Engineer: The target is an AraC-like DNA-binding protein from Nitrospirillum: MQAPLQTPTRPVSFLPPPPAAPPHVAPWDDRRIVTLVTAAQAALDHDLERARGCLDQLAALLDGTEKAPVDEAILLPSARATETGASKGGLAPWQLRCVMGHIQANLSRPLPVDQLAALANLSTNHFTRAFRASVGETPHTYVVKRRVRQAQILMLTTDQPLSEIAYGCGMADQAHLTRLFRQFVGETPLRWRRTWRRPMHSRDN

The starting antibody Fv, numbered sequentially along each chain, is: VH: EVQLVESGGGLVQPGGSLRLSCAASGFTIKYYLMHWVRQAPGKGLEWVASIRPARGETYYADSVKGRFTISADTSKNTAYLQMNSLRAEDTAVYYCARIHLLGLAYWGQGTLVTVSS VL: DIQMTQSPSSLSASVGDRVTITCRASQRVYGNLFFAWYQQKPGKAPKLLIYSASILQSGVPSRFSGSRSGTDFTLTISSLQPEDFATYYCQQLLYVGIATFGQGTKVEIK

The two are predicted to dock like this:
């Protein structure tokens, strides 16, 4: 019995050490628990809806239901346009819809910033400033994060190899996907996919 | 391009059996979740069953559990719905569909199953 | 077991009207990830219009939009066109492999 509740390689090393049982006090999947708690804590200051989603997903995991829905709380967050008090210098609603719709529809293809600016009827320099004012990040960073998010979706909804997912998301190869995924998600695509493709209630019992 | 073609529908008596096929082209079904959705005449859409062919994971609506079996033959790029113990309420057009990202973006034309004496 | 209840079951509207269809989920879930809207014309397979509650599928006109408030999801057609005569279905995926459709809303052109 004597296995600790936590795996040796997890950040949960700062948690209290565990205590001593038969067959199978089945440990919860510590990786999912730690990930959801960490994500909820990270979201509390700026995205209360996401923090609640992480806690709801955690409650479903602890309840053990096999039918708990997969929720967007486990995906890389998508930046949202904000017009809060600083609408001057940002994109108009029609410009945002057009540009963001085009990006969403064409993630697998090149998305040069001058093409995006043309959709908004703006120069490239004006577009970049206005996009950052409305969205909070550069067009390039936004596109990269959308591609990583789409890769996460394909990892959950298909059994495609990671190399095919990388290509379908507009990345050069699996190594390119891995670098961007680690940068924005914090772990490898393979490890993340293994964590989240399992049914919510493990087969421990 | 992506295409799904259903076949195997027809007239069958109550208590009978029928096997539907969904032949896929333009993609490899091994990697994709495949769904069967039916629509009774004049009624709405009802999800029936789905399969992850690479993992052999299957899911069924309560209305068909124990009577229908979904399967896939990846070497033929085809999904199947074996329908046993058919009832009059199983009369419907049966569609196969494939998820793309977050919705059922690809549908076949449907095949009609009529369960009648 | 999530159930989806659509309202209204049918409606009649004139070309140019704004049309709103509502779908209520029986349980609250965070996010919009696996919620979709479909259009179906008589004798045809359904066509995906919107996924993730608000994202237009490729090729869908911009007069279509979707939104969510709590457990209520809304499909809006901002200016109804003659080709929009159809039945509309909402849909939620549970566990990706389990789907539930609303009962449908028939939109008739006056």
């Amino acid at each position: 019995m004597q296995a600790p509740l936590q795996t040796p390689t997890r950040p949960v090393s700062f948690l209290p050490p565990p205590p001593a049982a038969p067959p199978h006090v089945a440990p919860w999947d510590d990786r999912r628990i730690v990930t959801l708690v960490t994500a909820a804590q990270a979201a509390l200051d700026h995205d209360l809806e996401r923090a609640r989603g992480c806690l709801d997903q955690l409650a479903a995991l602890l309840d053990g239901t096999e039918k708990a829905p997969v929720d967007e709380a486990i995906l890389l967050p998508s930046a949202r346009a904000t017009e809060t008090g600083a609408s001057k210098g940002g994109l108009a609603p029609w410009q945002l819809r057009c540009v963001m719709g085009h990006i969403q529809a064409n993630l697998s293809r090149p998305l040069p910033v001058d093409q995006l600016a043309a959709l908004a009827n703006l120069s490239t320099n004006h577009f970049t400033r206005a996009f950052r004012a409305s969205v909070g990040e550069t067009p390039h960073t936004y596109v990269v994060k959308r591609r990583v998010r789409q890769a996460q979706i394909l990892m959950l909804t298909t059994d495609q190899p990671l190399s095919e997912i990388a290509y379908g998301c507009g990345m050069a190869d699996q190594a390119h996907l891995t670098r961007l995924f680690r940068q924005f998600v914090g772990e490898t695509p393979l490890r993340w996919r293994r964590t989240w493709r399992r049914p919510m209630h493990s087969r421990d019992n | 391009e992506v295409q799904l073609v259903e076949s195997g529908g027809g007239l069958v008596q109550p208590g009978g059996s029928l096997r539907l096929s969904c032949a896929a082209s333009g993609f490899t079904i091994k990697y994709y979740l495949m769904h069967w959705v039916r629509q009774a005449p004049g009624k709405g859409l009802e999800w029936v069953a789905s399969i992850r062919p690479a993992r052999g994971e299957t899911y069924y609506a309560d209305s068909v559990k124990g009577r229908f079996t979904i399967s896939a033959d990846t070497s033929k790029n085809t999904a199947y719905l074996q329908m046993n113990s058919l009832r009059a309420e199983d009369t419907a057009v049966y569609y196969c569909a494939r998820i793309h990202l977050l919705g059922l973006a690809y549908w076949g034309q449907g095949t009609l199953v009529t369960v009648s004496s | 077991d999530i159930q989806m209840t659509q309202s209204p079951s049918s409606l009649s509207a004139s070309v140019g009207d704004r049309v709103t269809i509502t779908c209520r989920a029986s349980q609250r879930v965070y996010g919009n990830l696996f919620f979709a809207w479909y259009q179906q014309k008589p004798g045809k397979a359904p066509k995906l219009l919107i996924y993730s509650a608000s994202i237009l599928q490729s090729g869908v006109p911009s007069r279509f939009s979707g939104s969510r408030s709590g457990t209520d999801f809304t499909l809006t057609i901002s200016s109804l066109q003659p080709e929009d005569f159809a039945t509309y279905y909402c849909q939620q995926l549970l566990y990706v492999g389990i789907a539930t459709f609303g009962q449908g809303t028939k939109v008739e052109i006056k």

Analyst: All structures and outcomes here are computed rather than measured, so real binding may differ.

Engineer: Heavy R52, in CDR-H2, forms a salt bridge with target D159 and a hydrogen bond to the L156 backbone, close to the like-charged R197. What does R52K do?

Analyst: Computed binding goes down. Lysine only grazes D159, and light Y95 loses target M200. Positive charge alone seems insufficient without arginine's reach and broad hydrogen-bonding tip.

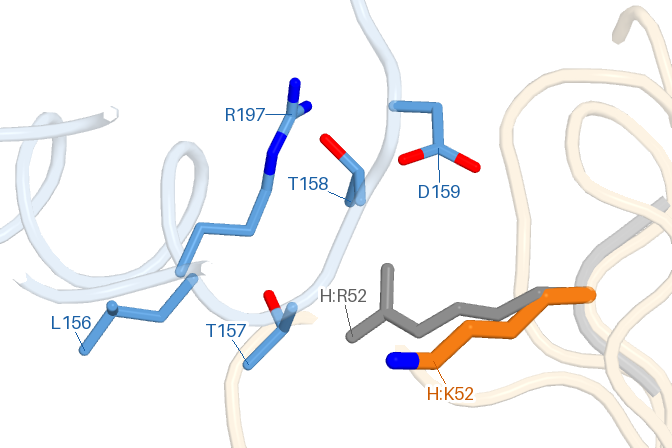
Heavy R52K near target L156, D159 and R197, with the old side chain gray, the new one orange and target residues blue. These views use one predicted model apiece and draw its polar contacts as dashes; a bond that most other predictions lack is treated as absent in the text.

Engineer: Light L33, in CDR-L1, rests against target D71, E72 and L75. How does L33I compare?

Analyst: Predicted affinity is about the same, so leucine stays. Isoleucine keeps only the E72 contact, suggesting some leeway for a similar aliphatic side chain.

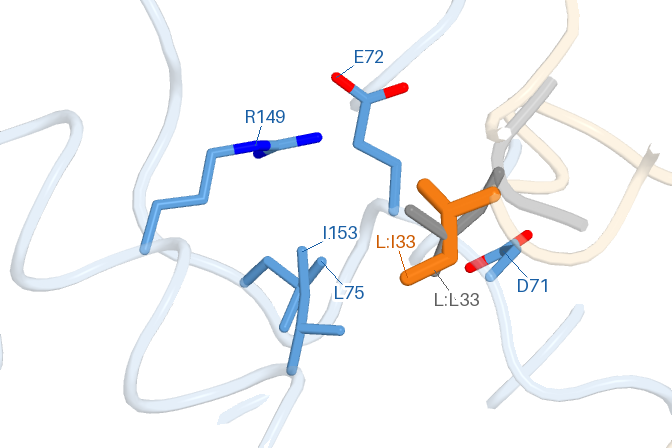
Light L33I beside target D71, E72 and L75.

Engineer: Light Y51, a framework residue, hydrogen-bonds to target Q104. What about Y51S?

Analyst: The calculation favors it, and it becomes the template. Serine makes no lasting target contact, while light Y30 gains target P69 and light Y95 loses M200. Removing the ring may let neighboring loops settle better, though the contacts give no clear explanation.

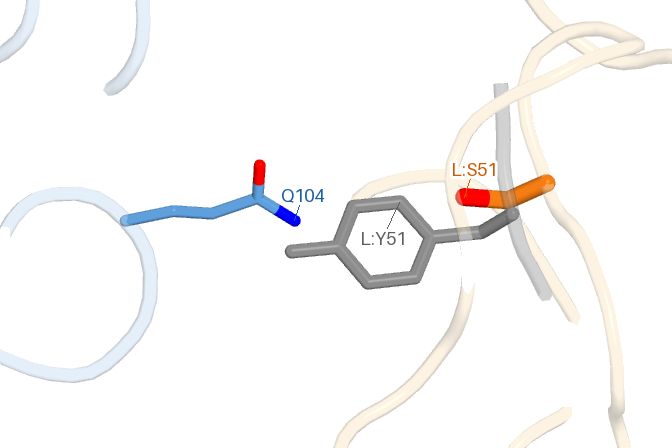
Light Y51S near target Q104.

Engineer: Heavy Y32, in CDR-H1, lies against target T158 and hydrogen-bonds to Q160. What happens with Y32F?

Analyst: Computed binding hardly moves, and the template is unchanged. Phenylalanine touches both residues, and heavy E57 picks up target M200. The hydroxyl appears dispensable when the ring remains.

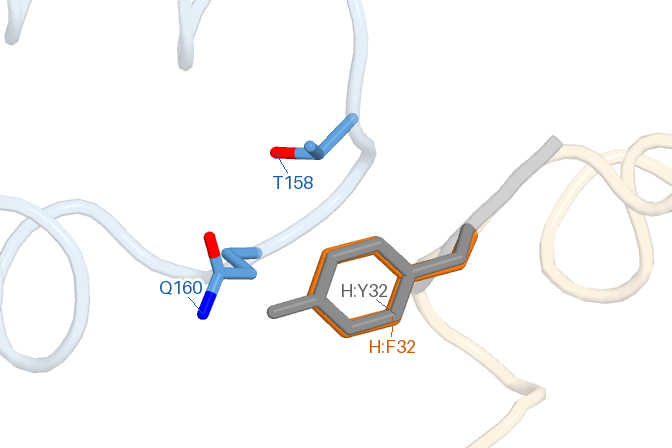
Heavy Y32F with target T158 and Q160.

Engineer: Light G97, in CDR-L3, has no persistent contact with the target. And G97D?

Analyst: Predicted affinity is higher, so this candidate is the new template. Aspartate forms a salt bridge with target R198, probably helping by pairing with a positively charged stretch. Heavy Y31 also gains target E164, and light Y95 touches V70 and hydrogen-bonds to R32, although heavy R52 lets go of the L156 backbone.

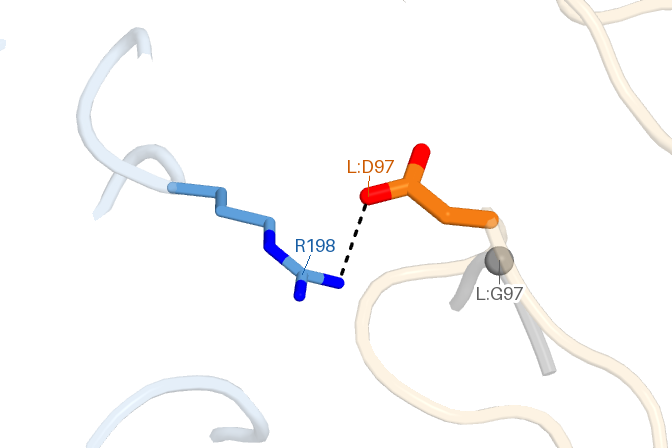
Light G97D and target R198.

Engineer: Heavy Y31, in CDR-H1, covers target D159, Q160, P161 and E164, with a backbone-to-backbone hydrogen bond to D159. How does Y31L fare?

Analyst: It is strongly disfavored by the calculation. Leucine holds on to D159, hydrogen bond included, but loses the rest. The binder shifts, regaining contacts with target L156 and Q104 while breaking others, including the salt bridge from light D97 to R198. Tyrosine's broad ring likely steadies the whole arrangement.

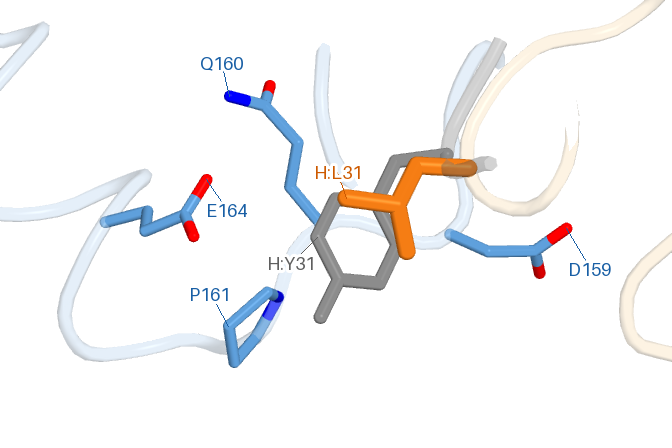
Heavy Y31L alongside target D159, Q160, P161 and E164.

Engineer: Light I55, in CDR-L2, just brushes target Q104. What comes of I55F?

Analyst: There is no real change in computed binding, and isoleucine stays. The larger ring does settle against Q104, but contact there seems to be worth little.

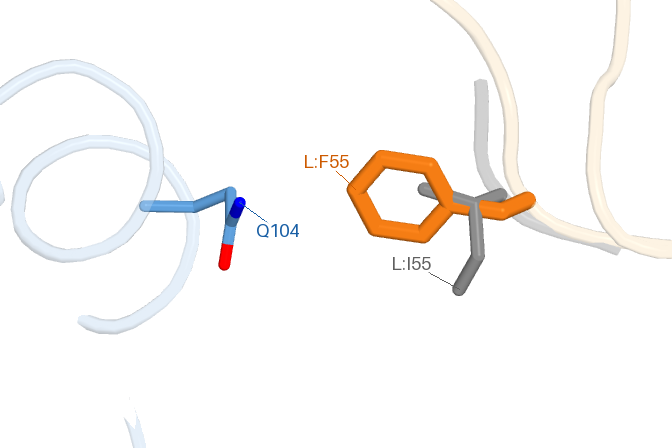
Light I55F next to target Q104.

Engineer: Heavy L33, in CDR-H1, makes no consistent target contact. What is the effect of L33P?

Analyst: Computed binding goes up, and proline joins the template. It lightly touches target T157 and T158, and light D97 now packs against R198 as well as pairing with its charge. Such faint contact from proline explains little; it may instead stiffen the loop carrying heavy Y31 and Y32.

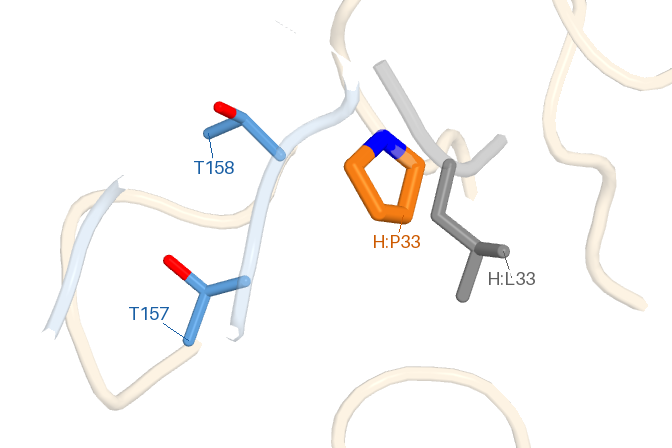
Heavy L33P near target T157 and T158.

Engineer: Heavy Y59, in CDR-H2, leans on target R198. What about Y59F?

Analyst: The calculation has no preference, so tyrosine remains. The ring still meets R198, apparently without needing the hydroxyl. That target arginine gains a salt bridge with heavy E57, but loses its packing against light D97 and sits near the like charges of heavy R52 and R55, changes that may cancel.

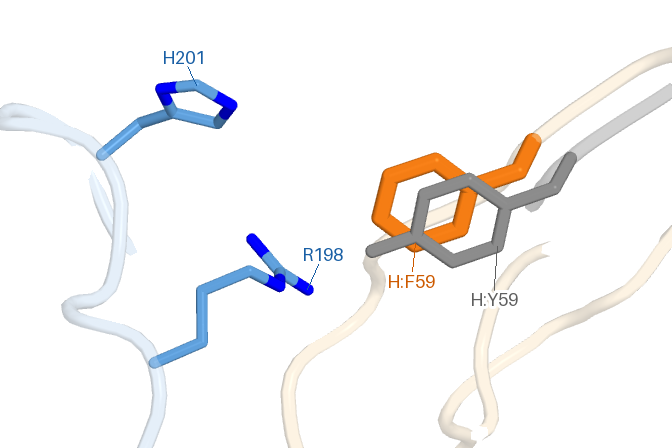
Heavy Y59F with target R198 and H201.

Engineer: Light V96, in CDR-L3, sits against target T157. How does V96D do?

Analyst: Predicted affinity is much lower. Aspartate still touches T157, but light L33 loses its backbone hydrogen bond to target D71, and light D97 no longer packs against R198. The likely cost is pressing a charge into a spot with no compensating partner, unlike the neighboring position.

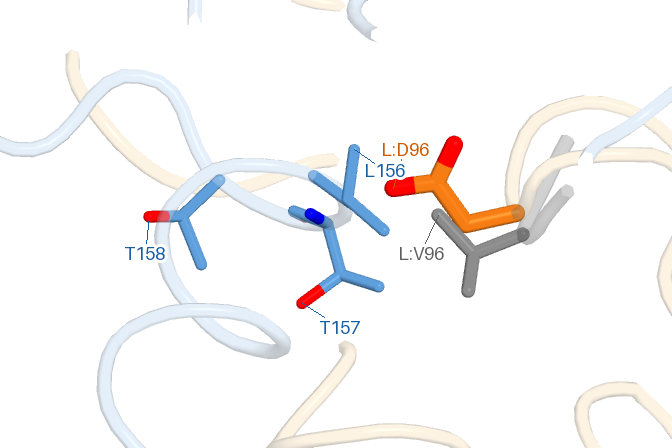
Light V96D beside target L156, T157 and T158.

Engineer: Light L93, also in CDR-L3, has no regular target contact. And L93F?

Analyst: Computed binding stays level, and the mutation is left out. Phenylalanine finds no partner either, so its bulk presumably has nothing to offer. Light D97 loses its packing against target R198, with no evident penalty.

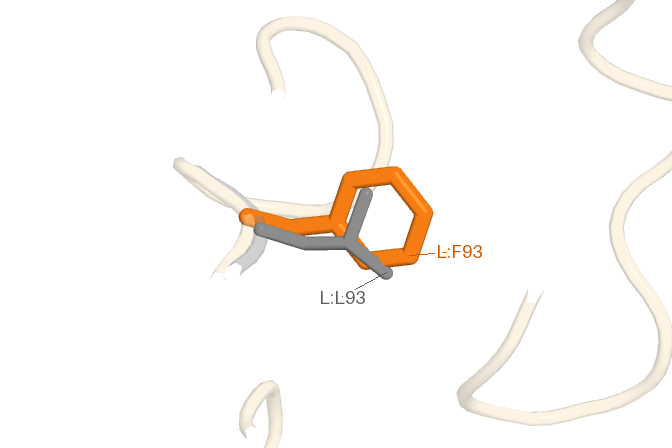
Light L93F, with no target residue close enough to be drawn.

Engineer: Light Q92, in the same loop, also lacks a stable target contact. What does Q92I do?

Analyst: It is neither favored nor disfavored, and glutamine stays. Isoleucine does not engage the target, which probably explains the indifference.

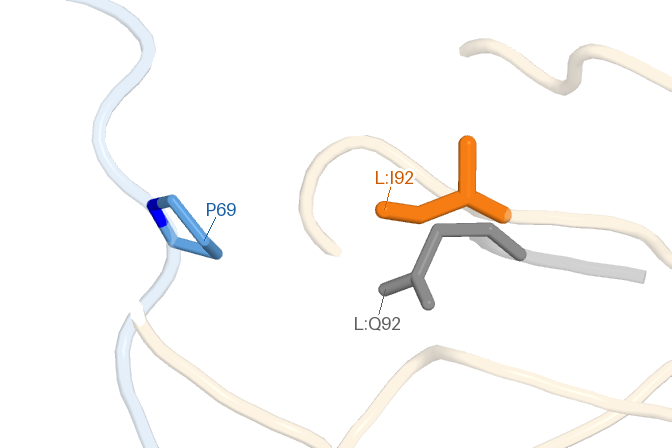
Light Q92I in the vicinity of target P69.

Engineer: Heavy R52, in CDR-H2, still has its salt bridge to target D159 in this template. What happens with R52I?

Analyst: Computed binding goes down sharply. Isoleucine scarcely reaches D159, and the binder changes position. Heavy R55 loses its packing on D159, heavy Y59 loses R198, and heavy L101 loses a backbone hydrogen bond to T157, while light Y95 gains one to the L156 backbone. Together with the lysine result, this suggests that arginine's grip on D159 anchors the interface.

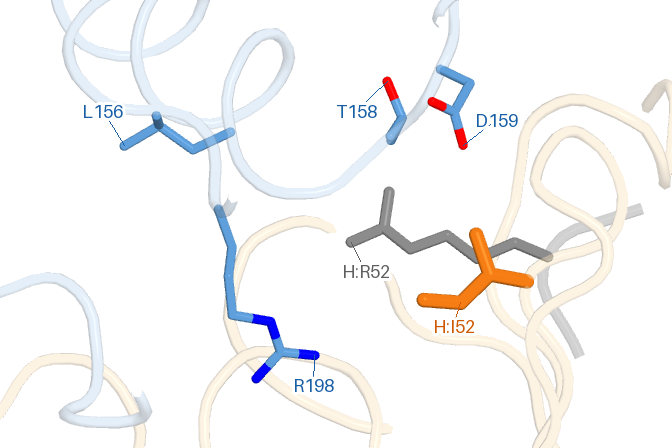
Heavy R52I near target L156, D159 and R198.

Engineer: Light L33, in CDR-L1, now has a backbone hydrogen bond to target D71 besides touching D71, E72 and L75. How does L33H compare?

Analyst: The calculation disfavors it heavily. Histidine retains only E72, light N32 also loses its backbone hydrogen bond to D71, and light D97 stops packing against R198. Isoleucine shed the same packing harmlessly in an earlier template, so the trouble may be a polar, flat ring unsettling the loop's backbone bonds.

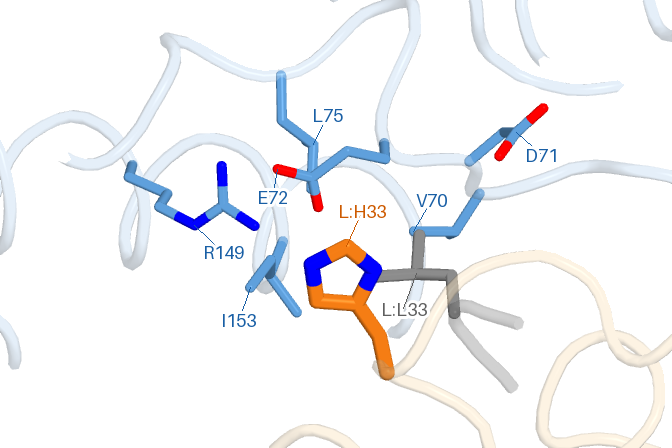
Light L33H among target V70, D71, E72 and L75.

Engineer: Light F34, next along CDR-L1, contacts target V70. What about F34L?

Analyst: Predicted affinity is essentially unchanged, so phenylalanine stays. Leucine only skims V70, and light D97 loses its packing against R198. A smaller hydrophobic residue seems adequate here.

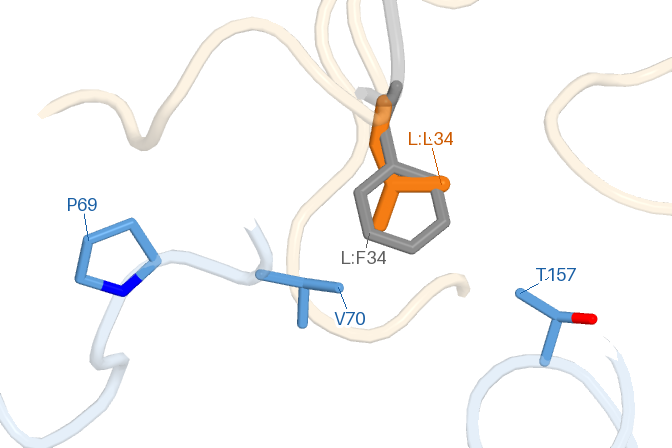
Light F34L near target P69, V70 and T157.

Engineer: Which design comes out best overall?

Analyst: The template with light Y51S/G97D and heavy L33P. Its predicted affinity is far higher than at the start, and its interface is modelled with confidence.

Its sequence is: VH: EVQLVESGGGLVQPGGSLRLSCAASGFTIKYYPMHWVRQAPGKGLEWVASIRPARGETYYADSVKGRFTISADTSKNTAYLQMNSLRAEDTAVYYCARIHLLGLAYWGQGTLVTVSS VL: DIQMTQSPSSLSASVGDRVTITCRASQRVYGNLFFAWYQQKPGKAPKLLISSASILQSGVPSRFSGSRSGTDFTLTISSLQPEDFATYYCQQLLYVDIATFGQGTKVEIK

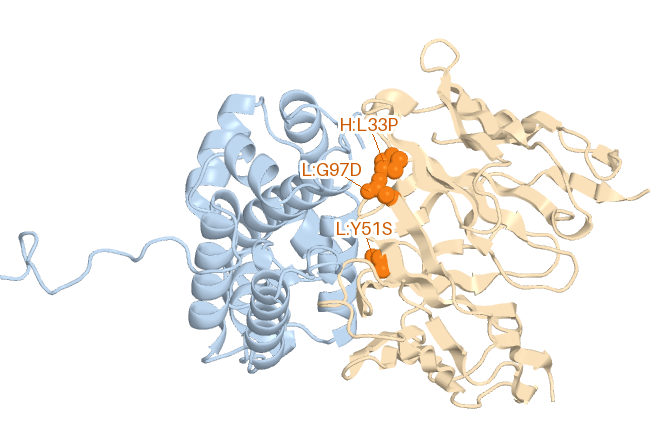
The final complex, with the target pale blue, the binder pale orange and side chains that differ from the start as orange spheres.

Engineer: What does this target want from a binder?

Analyst: The predictions favor a firm hold on the target loop around D159, with arginine at heavy 52 for the salt bridge and tyrosine at heavy 31 spreading over P161 and its neighbors. They also favor aspartate at light 97 facing target R198, proline at heavy 33 and a small serine at light 51.

Light 33 appears to suit an aliphatic side chain, with its loop's backbone bonded to target D71, and light 96 a nonpolar valine against T157. Heavy L101 and L102 add hydrophobic contact around target I153, though no candidate varies them.

The calculation argues against lysine or isoleucine at heavy 52, leucine at heavy 31, aspartate at light 96 and histidine at light 33. The hydroxyls of heavy Y32 and Y59 look optional, and extra bulk at light 55 or 93 brings no predicted gain.